Design review: a nanobody against a bacterial immunity protein

The target is a contact-dependent growth inhibition system immunity protein from Betaproteobacteria. The site considered here sets a mixed chemical problem. Acidic side chains lie near lysines, a histidine and small polar residues, and leucines and a valine add greasy surface. A binder has to bury the greasy parts while giving the charged and polar groups suitable partners. Both the complex structures and the verdicts on binding below were computed, with no laboratory measurement behind either.

Numbering runs sequentially along each chain, so the nanobody numbers are not from an antibody scheme.

Target sequence: MTSQKLNALEQLLGSYFHQDWAEEFDSDKSAIQAIIESEPKEQLLAGAHEIDELLGSSLTSDELGEVLINKLGCYFDPATLGLTCEQWLKKVRQEFQHQH
Starting nanobody: EVQLVESGGGLVQPGGSLRLSCAASGYTSGILEMGWYRQAPGKGREFVAAISSSGSTEYADSVKGRFTISRDNSKNTVYLQMNSLRAEDTAVYYCAALSILDGLTEYWGQGTQVTVSS

Predicted structure:
């Protein structure tokens, strides 16, 4: 086991959904689009795989929210869109897997 | 905190098979990966096989085609099926789990001895 788990997802989400992300991006969609346009496809696919690992780990919704903020550095709150963290991460995974 | 208990080790002849089990208990939500490592006398601990919470598997080159890692439906028990065993597979086999909730903390079992001898 290595401490490198979730490294791709942390870099992708933490870098764009930083503490002041809403000053830089108009919406979660615009931040996700910036990730997709700026980051290598290999990194996006690694991030999608790491989302699968999170979703398969039996975390509660509250625990998954804590992981987003405290482990991934993701300051976007899916509840502002009426979504659970799980629902939002499924959308992010789909976007990372989509061929562009 | 996660507790891991291995079982299934023993003495077996070359070419034989063993099946190791590892049961995780305690606070098992957030386990991202479980796997097996081994340590022969006088050597460092080496990776054998792992299975992620998404079901992806990984194997050391020395065991590919002979060993298979799997898990039960609860995802709290993993198995290592060891076929075509060789003298060089003799080691203490350790179960390990990686948890996200404890800051990417690795948990280890006590180990189970596997001895391949004529």

In the starting model, CDR1 placed Tyr27 at target Glu63, Leu32 on target Leu6, and Glu33 in a salt bridge with target Lys5. In CDR2, Ser52, Ser53 and Ser54 gathered around target Glu53. CDR3 supplied Leu98, Ile100 and Leu101 as greasy contacts, with Glu106 against target Met1. This was the first working design.

1. The first mutant carried Tyr27Arg, in CDR1. The edit was predicted to make the binder neither tighter nor looser than the working design, and it was not kept. Tyr27 had hydrogen-bonded to target Glu63; Arg27 formed a salt bridge with the same residue. The positive charge suits an acidic partner, but the contacts do not show why this brought no predicted gain.

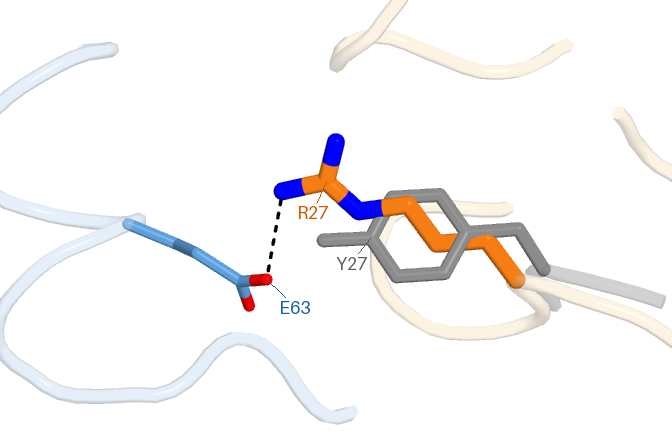
Close-up of Tyr27Arg with target Glu63, the old side chain in gray, the new one in orange and the target residue in blue. Here and below, any dashes link polar atoms that lie close in one sampled model; the text counts only contacts that most of the models share.

2. Gly30His, also in CDR1, was assessed next; the mutant was predicted to underperform the working design by a wide margin, and Gly30 stayed. Gly30 had made a backbone-to-backbone hydrogen bond with target Ser57. With His30, the model gave no dependable placement of the binder. A likely reason is size: glycine has no side chain to accommodate, whereas histidine brings a bulky ring.

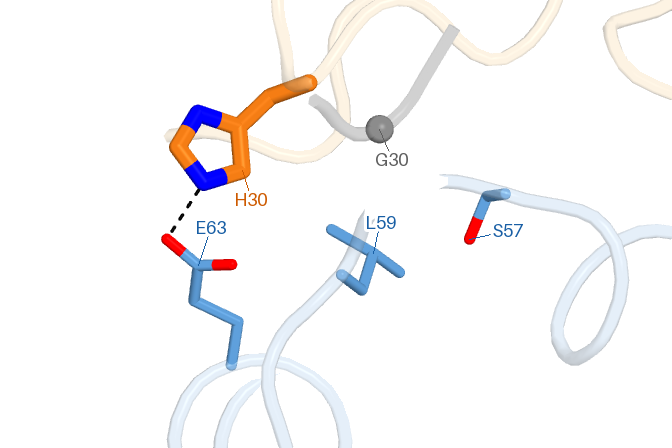
Close-up of Gly30His with target Ser57, Leu59 and Glu63.

3. Leu98Ile/Leu101Ala changed two CDR3 positions together. The mutant was predicted to bind the target more tightly than the working design, and both edits were carried forward. Leu98 had packed on target Met1 and Lys5; Ile98 packed on Thr2 and Lys5. Leu101 had covered target Leu59 and Glu63, while Ala101 made no steady contact. Elsewhere, Leu104 gained packing on Lys5 and Glu106 lost its contact with Met1. Isoleucine kept a greasy side chain at position 98, but the pair was tried only together, so neither edit can be credited separately.

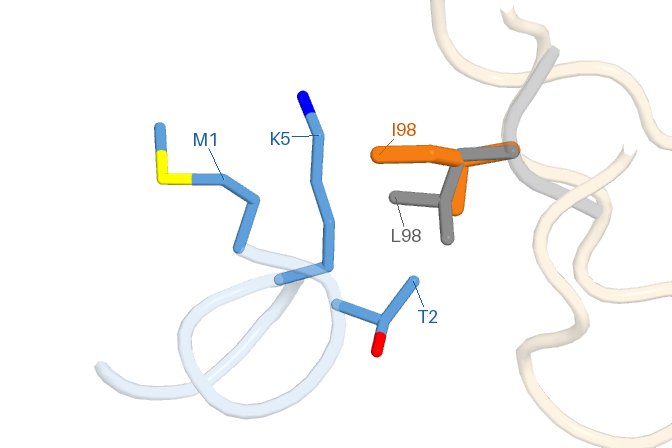
Close-up of Leu98Ile with target Met1, Thr2 and Lys5.

4. Tyr27Lys returned to the CDR1 position facing target Glu63. It was predicted to make a tighter binder than the working design, and Lys27 was kept. The tyrosine's hydrogen bond to Glu63 gave way to a salt bridge. Ser29 also gained packing on target Ser58, and Leu104 on Thr2. Opposite charges plausibly helped, but Arg27 had offered the same pairing in an earlier background without a predicted gain, so charge alone does not explain the result.

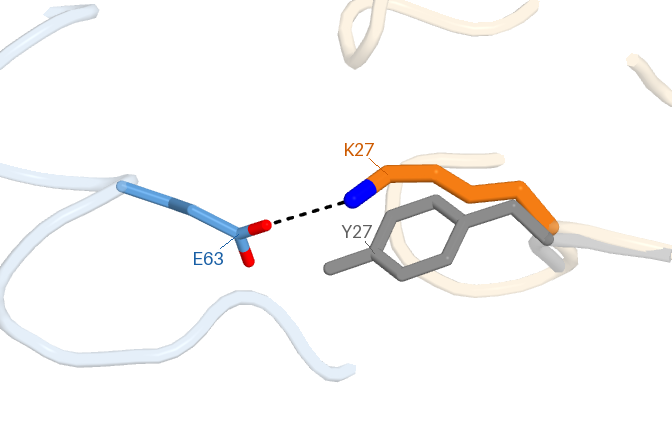
Close-up of Tyr27Lys with target Glu63.

5. Leu32Thr was assessed in CDR1; the mutant was predicted to fall far behind the working design, and Leu32 was retained. That leucine had packed on target Leu6, Glu53 and Leu54. With Thr32, the predicted complex lost a reliable arrangement. Threonine is smaller and more polar, so it probably covers the greasy part of this surface less well.

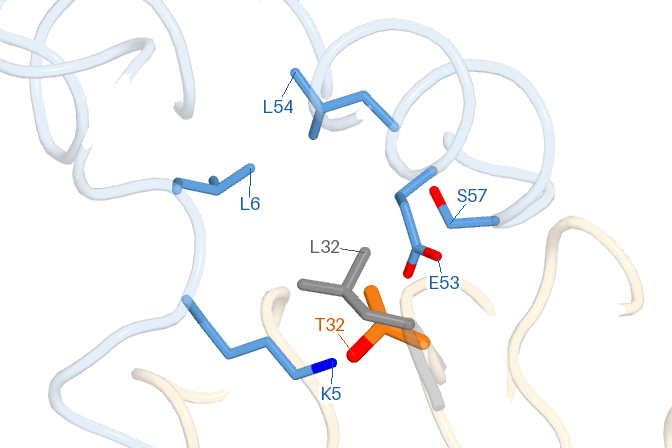
Close-up of Leu32Thr with target Lys5, Leu6, Glu53, Leu54 and Ser57.

6. Ser53Gly removed a side chain from CDR2. Taken alone, this edit was predicted to bind the target much less tightly than the working design, which was left unchanged. The Ser53 side chain had hydrogen-bonded to the backbone of target Glu53 and packed on Glu53, Gly56 and Ser57. Gly53 kept only a slight touch on Gly56. Nearby, Glu33 lost its packing on Lys5 and came near the like-charged Glu53, while Ser54 lost its packing on Glu53. The loss of the serine's hydroxyl, and with it the hydrogen bond, is a reasonable explanation.

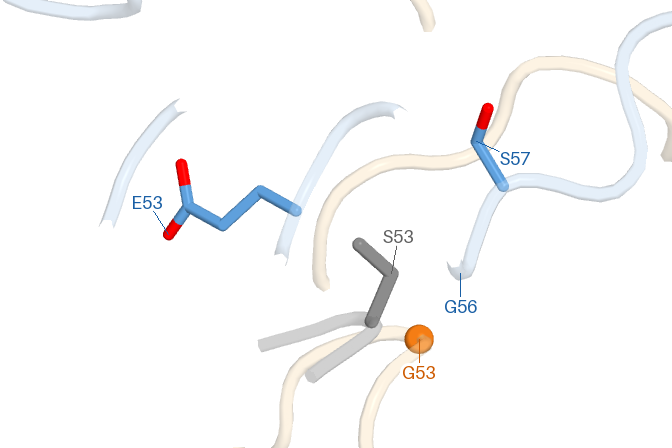
Close-up of Ser53Gly with target Glu53, Gly56 and Ser57.

7. Glu106Ile replaced a charged CDR3 side chain with a greasy one. It was predicted to make a far looser binder than the working design, so Glu106 remained. The glutamate had packed on target Met1 and Thr2 and hydrogen-bonded to the backbone of Thr2. The isoleucine mutant had no trustworthy modelled placement. Isoleucine's side chain cannot form that hydrogen bond, which probably contributed.

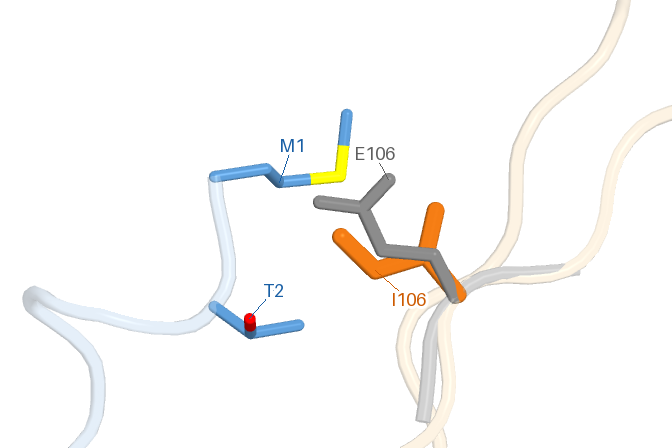
Close-up of Glu106Ile, laid onto the earlier design's pose, with target Met1 and Thr2.

8. Ser52Arg was assessed in CDR2; the mutant was predicted to perform like the working design, and Ser52 stayed. Ser52 had packed on target Glu53. Arg52 kept that packing and added a salt bridge with Glu53, but it also sat near target Lys5, which carries the same charge. The attraction and the repulsion may have roughly offset each other.

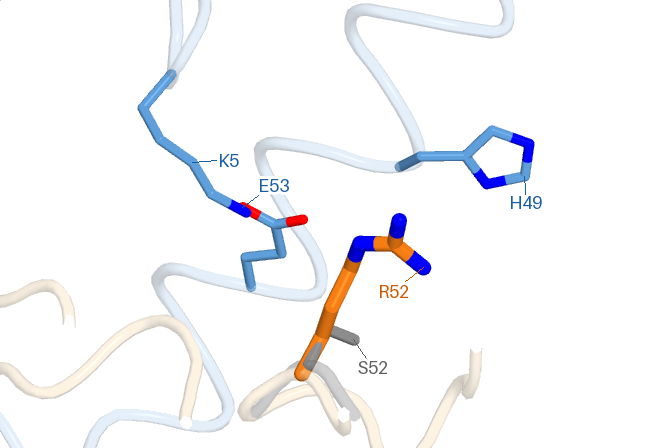
Close-up of Ser52Arg with target Lys5, His49 and Glu53.

9. Ser54Lys placed a long, positive side chain at another CDR2 position. Taken alone, it was predicted to bind much less tightly than the working design, and it was dropped. Ser54 had packed on target Asp52 and Glu53. Although lysine might seem suited to two acids, the mutant's predicted pose could not be relied on. The added length may have been hard to fit where a small serine had been.

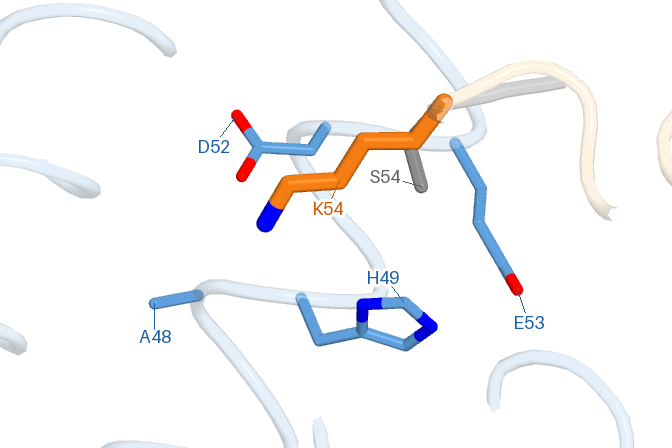
Close-up of Ser54Lys, laid onto the earlier design's pose, with target Ala48, His49, Asp52 and Glu53.

10. Ser53Asn/Thr105Ser paired a CDR2 edit with one in CDR3. Together they were predicted to make a far looser binder than the working design, and neither was adopted. Asn53 preserved the hydrogen bond to the backbone of target Glu53 and the packing on Glu53 and Gly56, but lost Ser57. Residue 105 touched Thr2 only lightly before and after. Ser54 also lost packing on Glu53, and Leu104 on Lys71. Asparagine's larger side chain may have disturbed the fit, but the paired test cannot assign the loss to either edit.

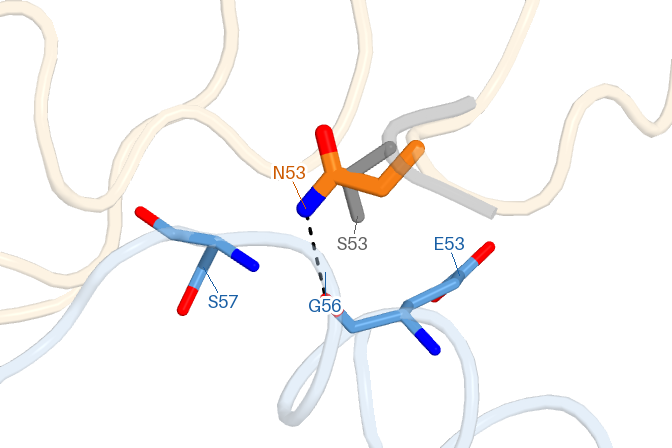
Close-up of Ser53Asn with target Glu53, Gly56 and Ser57.

11. Lys27Tyr/Ile100Leu was assessed as a pair, restoring the original CDR1 tyrosine and altering a greasy CDR3 residue. The mutant was predicted to underperform the working design, though less severely than the largest losses so far, and Lys27 and Ile100 were kept. Tyr27 exchanged the salt bridge with target Glu63 for a hydrogen bond. Ile100 had packed on Leu6, Leu59, Val67 and Lys71; Leu100 made only light contact with Leu6, Leu54, Leu59 and Val67. Ser29 lost Ser58, and Leu32 lost Leu54. Losing the charge pairing and having looser greasy packing could both have mattered; their shares are unknown.

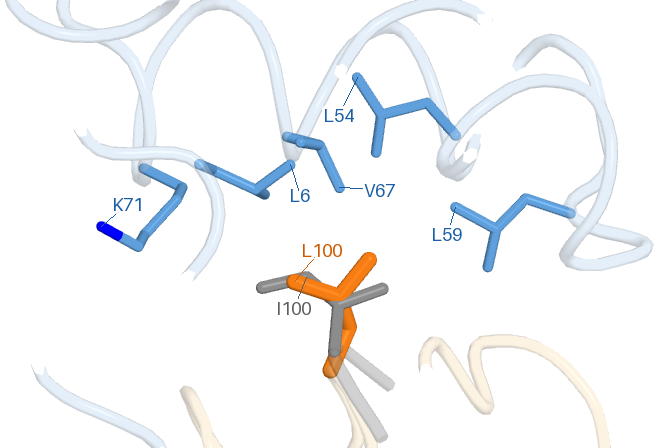
Close-up of Ile100Leu with target Leu6, Leu54, Leu59, Val67 and Lys71.

12. Leu32Tyr/Ser53Glu changed CDR1 and CDR2 together. The mutant was predicted to bind far less tightly than the working design, and both original residues stayed. Leu32 had packed on target Leu6, Glu53 and Leu54, while Ser53 had held the backbone of Glu53 and packed around it. No firm placement emerged for the double mutant. Adding a negative side chain beside the acidic Glu53 was probably unfavorable, but the separate effect of Tyr32 remains unresolved.

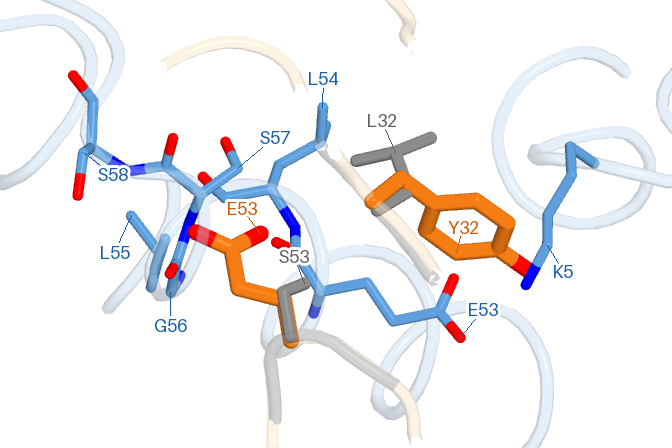
Close-up of Leu32Tyr/Ser53Glu, laid onto the earlier design's pose, with target Lys5, Glu53, Leu54, Leu55, Gly56, Ser57 and Ser58.

13. Ser53Phe put a large aromatic ring at the same CDR2 position. It was predicted to make a much looser binder than the working design, so Ser53 stayed. The serine's hydrogen bond to the backbone of target Glu53 and its packing on Glu53, Gly56 and Ser57 had no dependable replacement in the model. Phenylalanine is much larger and its side chain cannot hydrogen-bond as serine's does, which plausibly explains the loss.

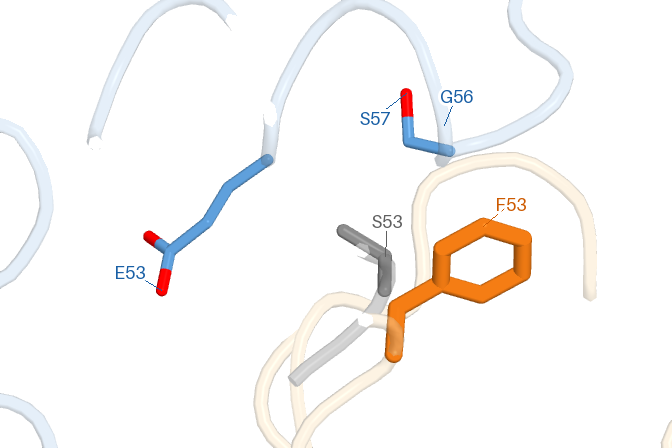
Close-up of Ser53Phe with target Glu53, Gly56 and Ser57.

14. Ser53Arg was assessed there next; the mutant was predicted to trail the working design by a wide margin, and it was rejected. The same Ser53 contacts were at stake, and the predicted complex again lacked a settled pose. Arginine's charge could in principle suit Glu53, but its bulk was probably a poor match for a place occupied by serine.

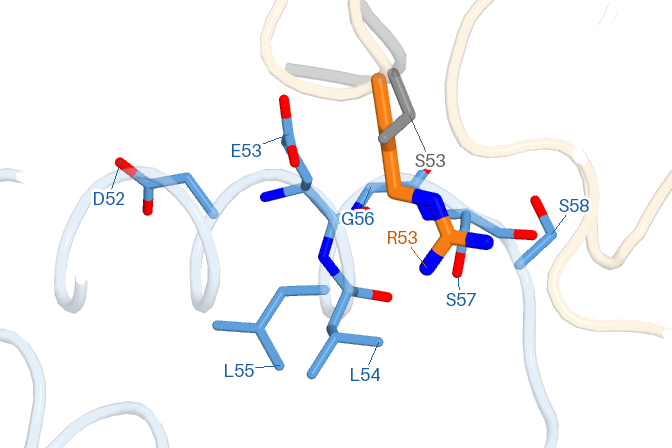
Close-up of Ser53Arg, laid onto the earlier design's pose, with target Asp52, Glu53, Leu54, Leu55, Gly56, Ser57 and Ser58.

15. Ile98Arg brought a positive charge to CDR3. Taken alone, it was predicted to bind the target far less tightly than the working design, and Ile98 was retained. Ile98 had packed on target Met1, Thr2 and Lys5. Arg98 touched Met1 through Lys5 only lightly, and Leu104 and Glu106 both lost packing on Thr2. A greasy side chain had been replaced by a positive one near positive Lys5, a likely source of the penalty.

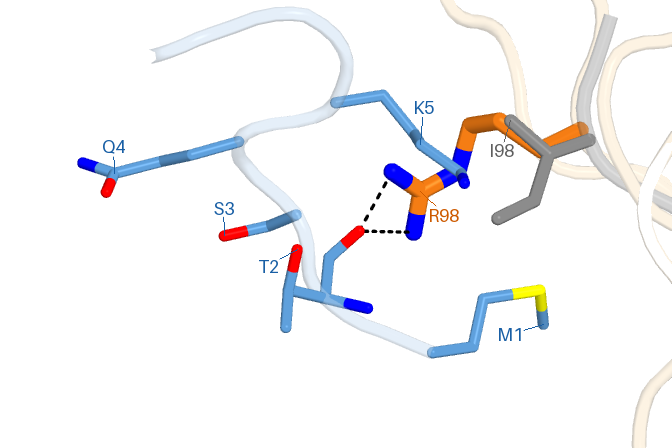
Close-up of Ile98Arg with target Met1, Thr2, Ser3, Gln4 and Lys5.

16. Ser54Pro revisited CDR2. It was predicted to make a binder neither tighter nor looser than the working design, and Ser54 was kept. Pro54 still packed on target Asp52 and Glu53. Ser52 lost its packing on Glu53, however, and Glu33 came near that like-charged residue. Proline is compact, which may be why it was tolerated here.

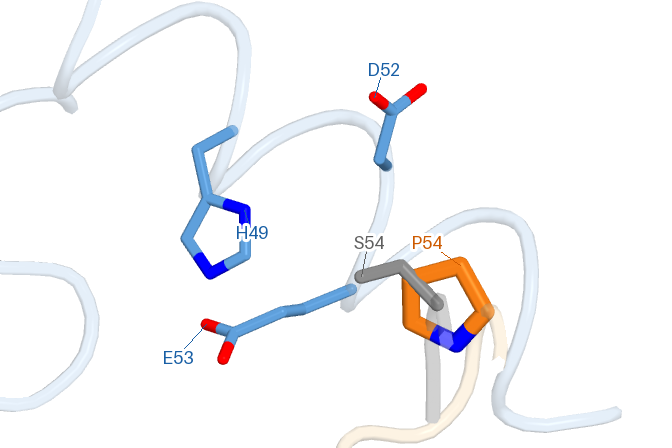
Close-up of Ser54Pro with target His49, Asp52 and Glu53.

17. Ser52Asp was assessed in CDR2; the mutant was predicted to outperform the working design, and Asp52 was carried forward. Ser52 had packed on target Glu53. Asp52 kept that packing and added a hydrogen bond to target His49, despite lying near the like-charged Glu53. Glu33 also came near Glu53, and Leu32 lost packing on Leu54. The new polar partnership with His49 may have outweighed these costs.

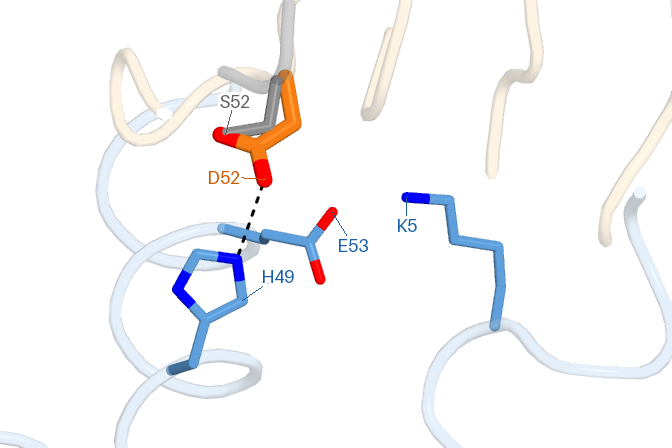
Close-up of Ser52Asp with target Lys5, His49 and Glu53.

18. Asp52Val tested a greasy side chain at that position. Taken alone, it was predicted to bind much less tightly than the working design, and Asp52 remained. Val52 still packed on target Glu53 but lost the hydrogen bond to His49. The Lys27 salt bridge with Glu63 and Ser53's packing on Glu53 also disappeared, while Glu33 no longer sat near Glu53. Valine's side chain cannot hydrogen-bond, a plausible part of the loss.

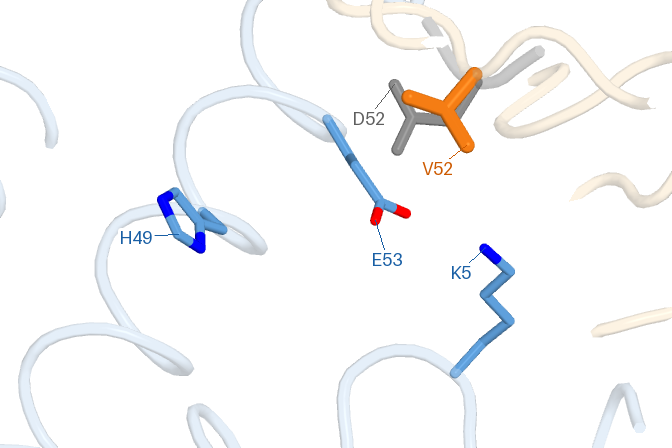
Close-up of Asp52Val with target Lys5, His49 and Glu53.

The best design overall was the Ser52Asp mutant, which also carried Tyr27Lys, Leu98Ile and Leu101Ala. It was predicted to be far better than the starting nanobody, with a confidently modelled interface.

Final nanobody: EVQLVESGGGLVQPGGSLRLSCAASGKTSGILEMGWYRQAPGKGREFVAAIDSSGSTEYADSVKGRFTISRDNSKNTVYLQMNSLRAEDTAVYYCAAISIADGLTEYWGQGTQVTVSS

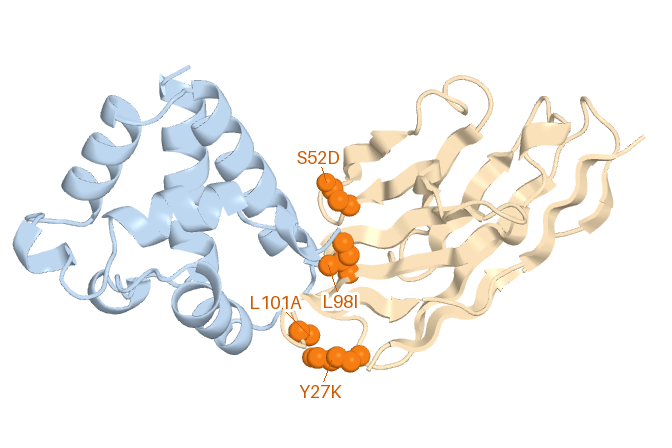
The whole final complex, with the target in pale blue, the binder in pale orange and the side chains that differ from the start shown as orange spheres.

For this target, the predictions favor a binder that matches each patch separately. At binder position 27, lysine facing target Glu63 is the preferred choice; arginine's neutral result, in an earlier background, warns against treating every positive side chain as equal. Position 30 favors glycine, which keeps the backbone link to Ser57, over bulky histidine.

Position 32 favors leucine against Leu6 and Glu53. Threonine was predicted to be poor there, while tyrosine was tried only alongside another edit. Position 53 favors serine, small and able to hydrogen-bond to the backbone of Glu53. Glycine, phenylalanine and arginine each fared badly alone; asparagine and glutamate did so only in pairs. Position 54 favors something compact: serine or proline, not lysine.

At position 52, aspartate is favored for its link to His49. Serine and arginine were serviceable in the earlier background, but valine was a poor substitute for aspartate. In CDR3, position 98 favors a greasy side chain, with arginine to be avoided, and position 106 favors glutamate over isoleucine to hold the backbone of Thr2. Isoleucine at 100 is a sensible default, although its replacement was tested only together with the loss of Lys27. Likewise, the benefit of Ile98 with Ala101 belongs to the pair. The broad lesson is to keep greasy contacts where they cover the target, use charge where a specific partner is available, and avoid bulk where a small residue already fits.